Scientist: The serine in the Asp-Ser-Leu motif stands out, since carrier domains typically hold their phosphopantetheine arm there. Our target is a carrier domain-containing protein from Erwiniaceae: MIDIINTFVERNTGHQYNNDLLTMNVYDAGLDSLLLVGLIVELEANSGKILPEDKLEKMISEDFTFGEIINAFSE

The starting binder is a nanobody: EVQLVESGGGLVQPGGSLRLSCAASGRTDGIKAMGWYRQAPGKGRELVAGILVRRGYAGYADSVKGRFTISRDNAKNTLYLQMNSLRPEDTAVYYCAFVKNVLAWFRPEDVAYWGQGTLVTVSS

Structure prediction before any mutation:
């Protein structure tokens, strides 16, 4: 899953963060709300997991790290 | 039971500016996000800007970033799109949309409410 996220971030921002990504807040990595939602759509499609709406709203409205996003798809 | 009415479209020269408005009436409880879409002749409808109801975080398509600004007036229940440095390729019908699930930004069939659209023509 981290490889999918790194590919998405590089494609949309031009930056390669590699393992540093796990501790970065999403909005600090250069994503805006549209890109974050687009990433979540891709992660749901790739994992087959649909996040509960309350968790989704917290992820887009609060200062989540990419590591925390990955953990949400593992639960 | 939400009605969306766009206004502010028109003919403008390249480099000009327009401000679009989307007035919402009816009950807006349960709305999670809003957005502006556009549809150019012969093309599909594309999301150009969105804003989250909670926290007001905005986002933009690459093609309009730095030129367009989405905003809202909570007291007037109105969504705005300020369009600056307009180009001929910005010519389209612009639609506002309100969604009850933020993922509907990328799933147009799940959009809760659409406006009727307002035409923007950028031409000399």
């Amino acid at each position: 899953m981290i490889d999918i996220i790194n590919t998405f971030v590089e494609r949309n921002t031009g930056h390669q963060y590699n393992n540093d990504l796990l501790t970065m807040n999403v909005y600090d990595a250069g994503l805006d709300s549209l890109l974050l939602v687009g990433l979540i759509v891709e992660l749901e499609a790739n994992s087959g997991k649909i996040l509960p709406e309350d968790k989704l709203e917290k992820m887009i409205s609060e200062d989540f790290t990419f590591g925390e996003i990955i953990n949400a798809f593992s639960e | 039971e939400v009605q969306l009415v766009e206004s502010g479209g028109g003919l403008v020269q390249p480099g000009g500016s327009l401000r679009l408005s989307c007035a919402a009436s009816g009950r807006t409880d349960g709305i999670k996000a809003m957005g502006w879409y556009r549809q150019a002749p012969g093309k599909g409808r594309e999301l150009v800007a969105g804003i989250l109801v909670r926290r007001g975080y905005a986002g933009y398509a690459d093609s309009v970033k730095g030129r367009f600004t989405i905003s809202r007036d909570n007291a007037k229940n109105t969504l705005y799109l300020q369009m600056n440095s307009l180009r001929p390729e910005d010519t389209a019908v612009y639609y506002c949309a309100f969604v009850k699930n933020v993922l509907a930004w990328f799933r147009p069939e799940d959009v809760a409410y659409w406006g009727q659209g307002t035409l923007v023509t950028v031409s000399s």

Colleague: That serine is target Ser33, in a largely helical site combining hydrophobic and acidic residues. Numbering runs sequentially along each chain, not by an antibody scheme. All structures and binding effects here are computed, so they may be mistaken.

Scientist: Each candidate mutates the best design so far. After p.Tyr57Leu with p.Phe106Ile, does the nanobody bind more or less avidly?

Colleague: Less avidly, the prediction says. In CDR2, Tyr57 lies against target Tyr27 and Ser61; in CDR3, Phe106 covers target Leu34, Val37 and Gly38. The candidate has no reliable pose. Smaller side chains may cover less, but neither mutation is isolated.

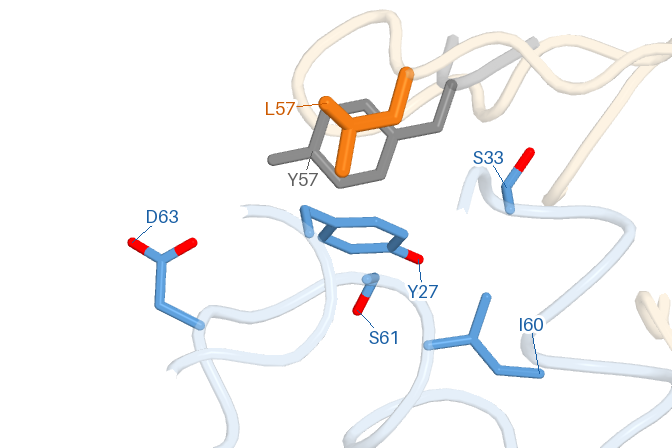
Binder p.Tyr57Leu near target Tyr27 and Ser61, with the old side chain gray, the new orange and target residues blue. Dashes in these pictures mark polar contacts in a single prediction; the text goes by what most predictions agree on, which may be fewer bonds.

Scientist: Does p.Leu103Phe compromise recognition?

Colleague: Yes, predicted recognition suffers. CDR3's Leu103 nestles against target Val41 and Leu56. Phenylalanine yields no dependable pose, suggesting that shape matters alongside hydrophobicity.

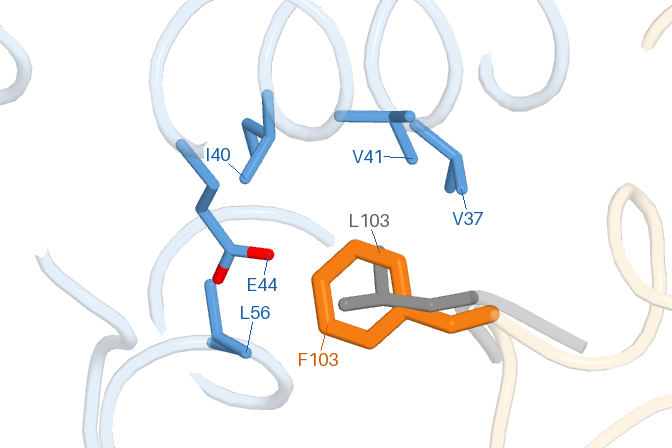
Binder p.Leu103Phe near target Val41 and Leu56.

Scientist: How would you classify the effect of p.Gly59Tyr on binding?

Colleague: Greatly decreased, as modelled. Gly59 in CDR2 makes a backbone hydrogen bond to target Ser33. The variant's placement is uncertain; such a close approach probably leaves no room for a ring.

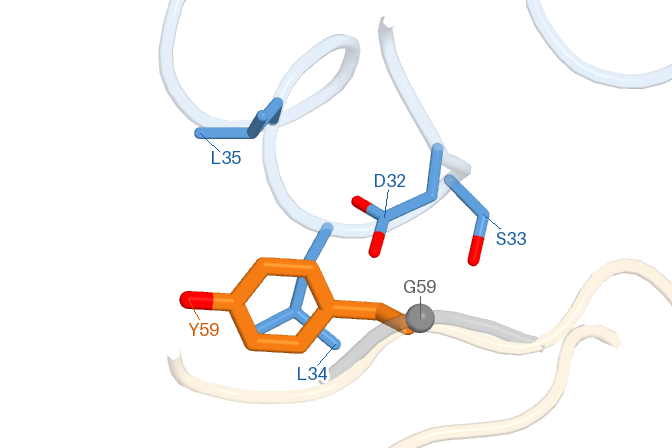
Binder p.Gly59Tyr overlaid on the earlier pose, near target Asp32 and Ser33.

Scientist: Is the binder improved by p.Arg54His with p.Leu103Tyr?

Colleague: It appears not; predicted binding worsens. CDR2's Arg54 rests against target Ser61, and Leu103 against target Val41 and Leu56. No clear pose emerges. Tyrosine may fit poorly, as phenylalanine seems to, but histidine could contribute.

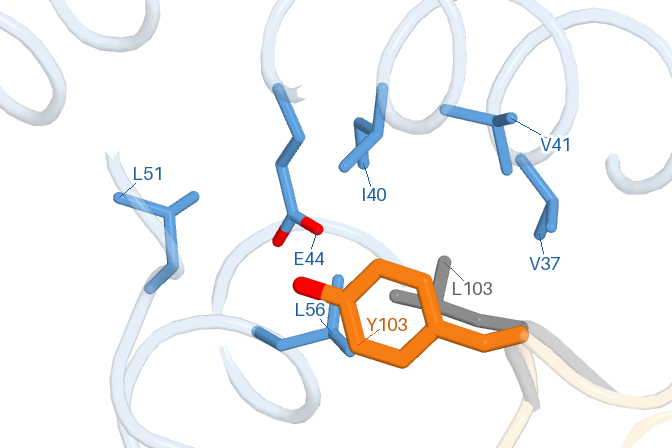
Binder p.Leu103Tyr overlaid on the earlier pose, near target Val41 and Leu56.

Scientist: Does it attach better after p.Gly50Ser?

Colleague: No, it is expected to attach less well. Gly50 in CDR2 only grazes target Ser33 and Leu34, yet serine leaves the pose unresolved. Perhaps even a small side chain crowds this spot.

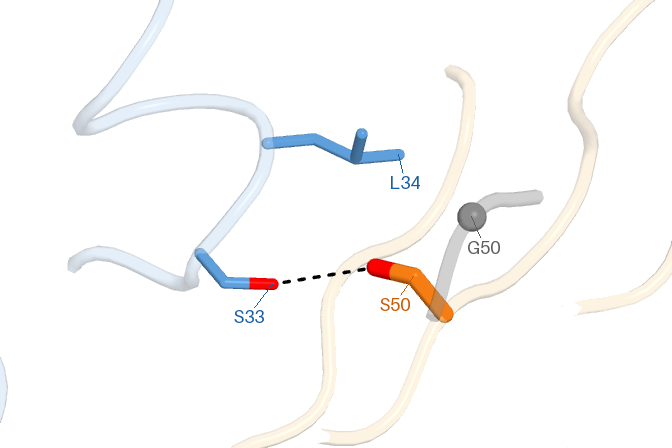
Binder p.Gly50Ser near target Ser33 and Leu34.

Scientist: Can p.Arg107Thr be regarded as beneficial for engagement?

Colleague: No, it is predicted to be about neutral. CDR3's Arg107 forms a salt bridge with target Glu44, while threonine makes no lasting contact. The bridge may be dispensable, though the pose also changes. The starting design remains the best design so far.

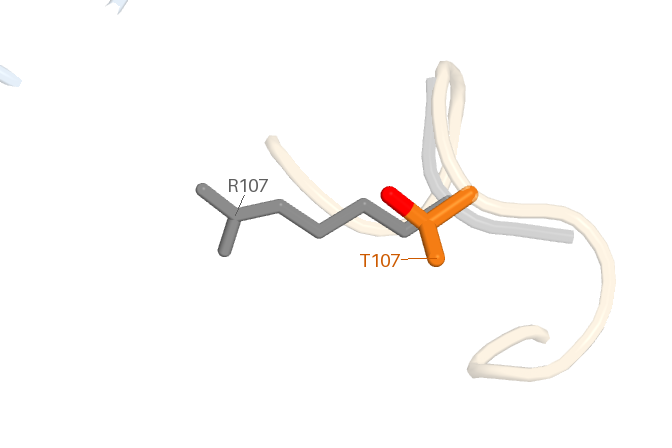
Binder p.Arg107Thr, with the old binder overlaid on the new pose.

Scientist: With p.Lys32Arg and p.Tyr57Arg, is binding more or less avid?

Colleague: More avid, by prediction, and both are kept. In CDR1, Arg32 still touches target Glu57, though without lysine's salt bridge. Arg57 preserves tyrosine's contacts, including a backbone hydrogen bond to target Ser33, and adds a salt bridge to target Asp63 and a hydrogen bond to target Ser61's backbone. Binder Arg54 also pairs with target Glu62. Positive charge plausibly suits this acidic edge, but the credit can't be divided.

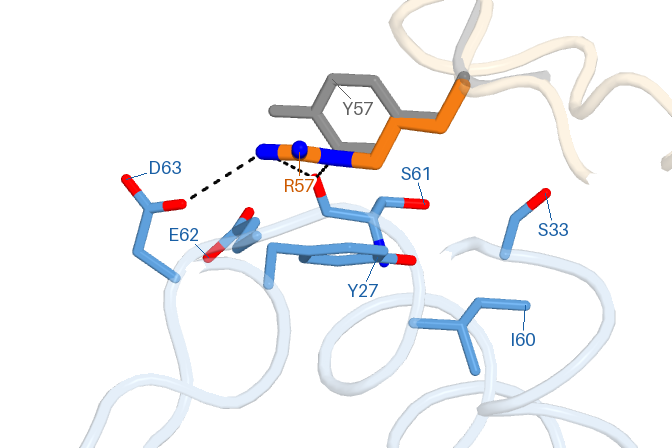
Binder p.Tyr57Arg near target Tyr27, Ser61 and Asp63.

Scientist: Is recognition compromised by p.Arg55Tyr?

Colleague: Yes, according to the model. CDR2's Arg55 merely brushes target Ser61 and Glu62. Tyrosine settles against Ser61, but binder Arg54 and Arg57 stop packing there, and Arg54 loses its salt bridge. The ring may displace its neighbours.

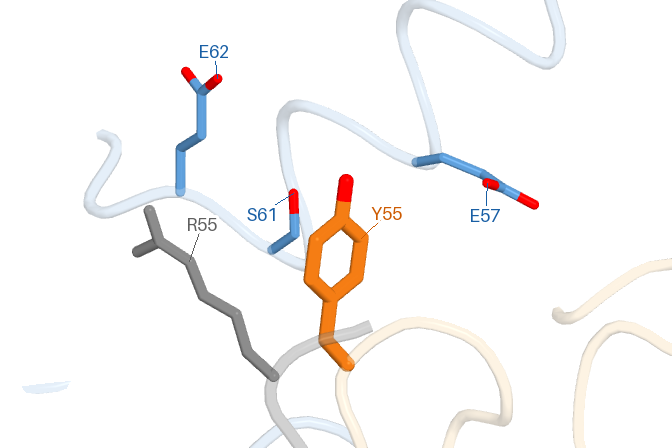
Binder p.Arg55Tyr near target Glu57, Ser61 and Glu62.

Scientist: Do p.Gly59Ile and p.Val102Pro increase binding, decrease it or leave it unchanged?

Colleague: They decrease predicted binding sharply, leaving no credible pose. Isoleucine may crowd Gly59's approach to target Ser33. Proline could also distort CDR3, where Val102 meets target Val37, Leu56 and Ile60.

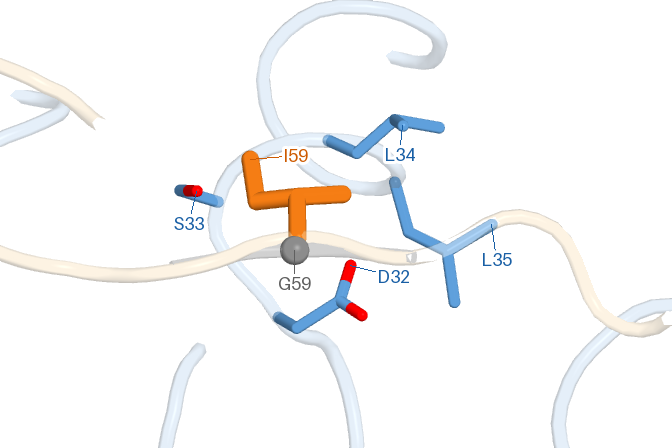
Binder p.Gly59Ile overlaid on the earlier pose, near target Ser33 and Leu34.

Scientist: Does p.Leu103His improve the binder?

Colleague: Apparently not; computed binding is far worse. Leu103 now contacts target Ile40, Val41 and Leu56, and histidine gives no settled pose. A polar ring probably suits that oily patch badly.

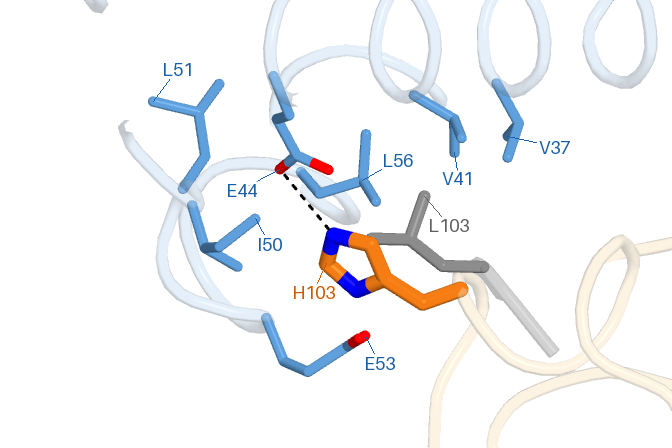
Binder p.Leu103His near target Val41 and Leu56.

Scientist: After p.Arg57Tyr with p.Leu103Asn, does it attach better than before?

Colleague: No, much less well in the prediction, with no trustworthy pose. Restoring tyrosine removes the charge that pairs with target Asp63, while asparagine brings an amide to the hydrophobic patch. Since the starting design accommodates Tyr57, I suspect asparagine more.

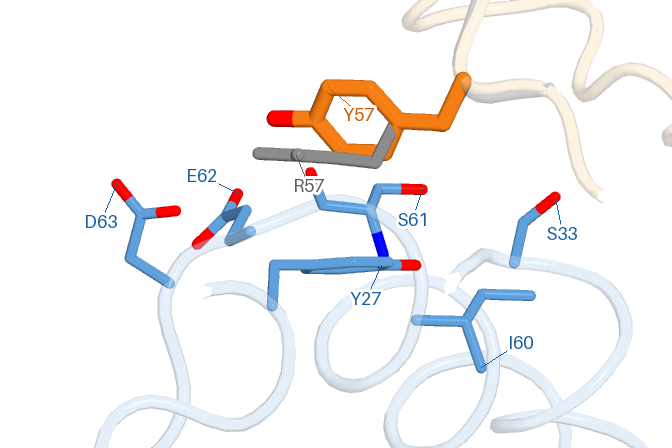
Binder p.Arg57Tyr overlaid on the earlier pose, near target Tyr27 and Asp63.

Scientist: Are p.Gly50Leu and p.Phe106Ala beneficial for engagement?

Colleague: No, they are predicted to be highly detrimental, and the pose becomes doubtful. Leucine adds bulk beside target Ser33 and Leu34, and alanine removes the ring covering target Leu34, Val37, Gly38 and Val41. Either could be responsible.

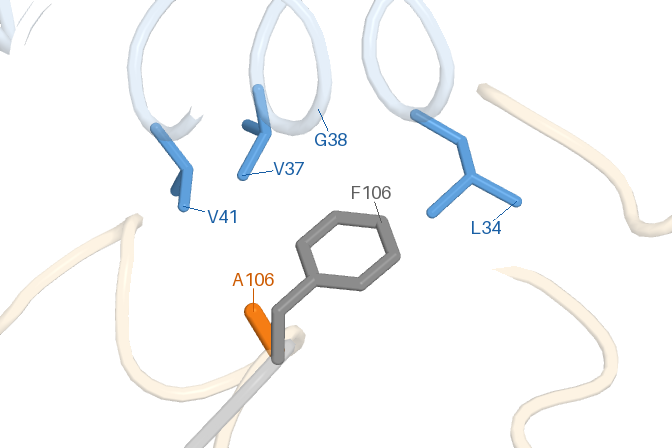
Binder p.Phe106Ala near target Leu34, Val37, Gly38 and Val41.

Scientist: After p.Arg55Glu, does it bind more or less avidly?

Colleague: More avidly, the model suggests, making this the best design so far. Glu55 lies against target Ser61, which arginine only skims. Binder Arg54 leaves Ser61 and switches its salt bridge from target Glu62 to Glu57, while Arg57 loses its hydrogen bond to Ser61. These exchanges don't clearly explain the gain, especially beside an acidic surface.

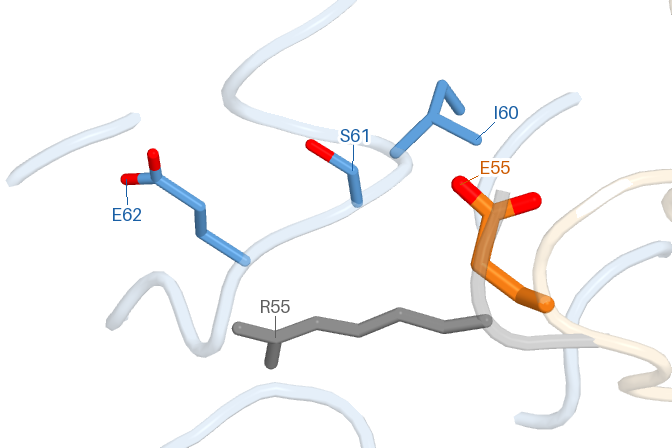
Binder p.Arg55Glu near target Ile60, Ser61 and Glu62.

Scientist: Does p.Leu52Arg compromise recognition?

Colleague: Yes, severely, as computed. CDR2's Leu52 sits against target Ser33 and Ile60. Arginine gives no convincing pose, probably because a long, charged side chain is hard to bury there.

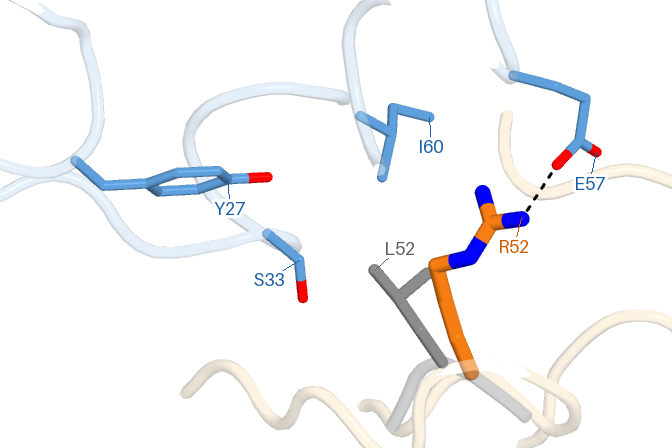
Binder p.Leu52Arg near target Ser33 and Ile60.

Scientist: How would you classify p.Leu52Lys with p.Phe106Trp?

Colleague: Predicted binding is greatly decreased, with no firm pose. Lysine again brings charge toward target Ile60, and tryptophan may be too broad beside target Gly38. The pairing prevents a verdict on tryptophan itself.

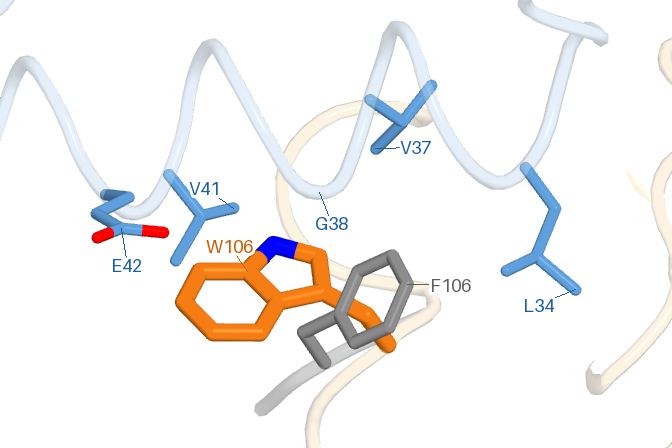
Binder p.Phe106Trp overlaid on the earlier pose, near target Val37 and Gly38.

Scientist: Is the binder improved by p.Arg32Leu?

Colleague: It appears not; modelled binding worsens. In the best design so far, Arg32 both touches target Glu57 and forms a salt bridge with it. Leucine keeps only the touch, suggesting the charge matters.

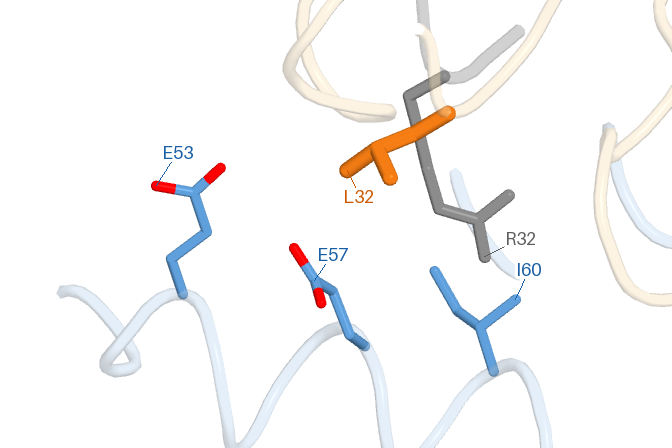
Binder p.Arg32Leu near target Glu53, Glu57 and Ile60.

Scientist: Does it attach better with p.Ala58Tyr and p.Gly59Tyr?

Colleague: No, it is expected to attach far less well. Both original CDR2 residues make backbone hydrogen bonds to target Ser33, and the candidate can't be placed reliably. Tyr59 alone is already strongly disfavored, so Tyr58's share is unknown.

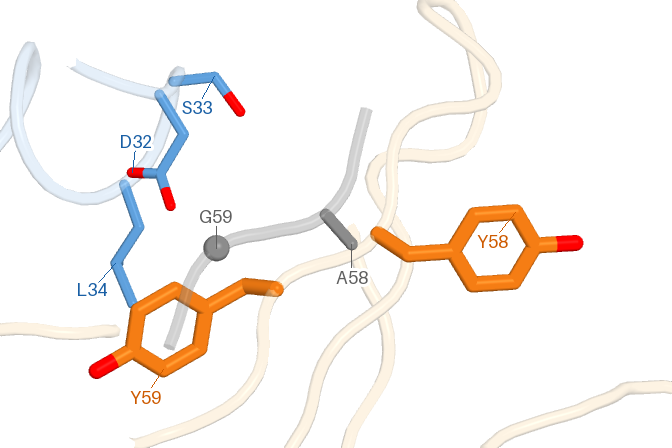
Binder p.Ala58Tyr and p.Gly59Tyr near target Asp32, Ser33 and Leu34.

Scientist: Can p.Phe106Tyr be considered beneficial for engagement?

Colleague: Yes, it is predicted to be beneficial, and it is kept. Tyrosine still covers target Val37, Gly38 and Val41, and trades packing against target Leu34 for a hydrogen bond to its backbone. That bond plausibly explains the gain, although binder Arg32 packs less against target Glu57.

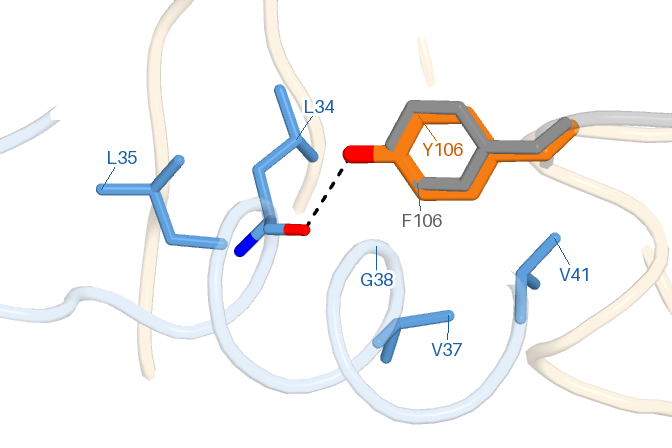
Binder p.Phe106Tyr near target Leu34, Val37, Gly38 and Val41.

Scientist: Which design is best overall?

Colleague: The one carrying p.Lys32Arg, p.Arg55Glu, p.Tyr57Arg and p.Phe106Tyr, predicted to bind far better than the start, with a confidently modelled interface: EVQLVESGGGLVQPGGSLRLSCAASGRTDGIRAMGWYRQAPGKGRELVAGILVREGRAGYADSVKGRFTISRDNAKNTLYLQMNSLRPEDTAVYYCAFVKNVLAWYRPEDVAYWGQGTLVTVSS

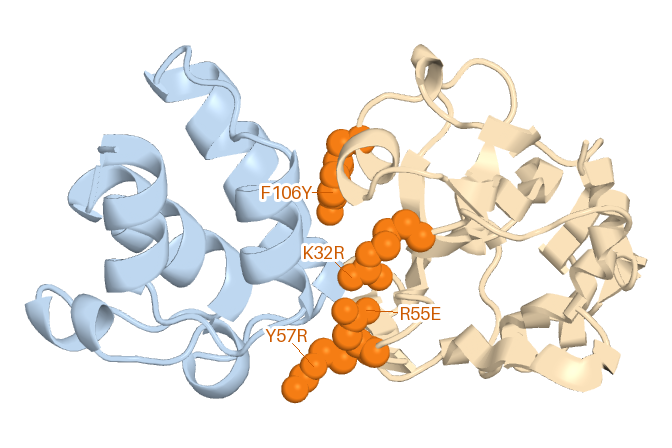
The final complex, with the target pale blue, the binder pale orange and the mutated side chains as orange spheres.

Scientist: What does this target want from a binder?

Colleague: The predictions favor a close backbone approach by binder residues 57 to 60 to target Asp32 and Ser33, with glycine at 59 and at nearby 50. They favor hydrophobic binder residues over the target's helices: Leu47, Leu52, Val102, Leu103 and Trp105, joined by Tyr106 with its hydrogen bond.

Around the edge, they favor binder Arg32 and Arg54 facing target Glu57, and Arg57 facing target Asp63; Arg107's salt bridge seems less important. More positive charge isn't always preferred, since binder position 55 does better with glutamate, despite nearby target Glu57. They disfavor bulk at binder positions 50 and 59, positive charge at 52, leucine at 32, tyrosine at 55, and rings or polar groups at 103.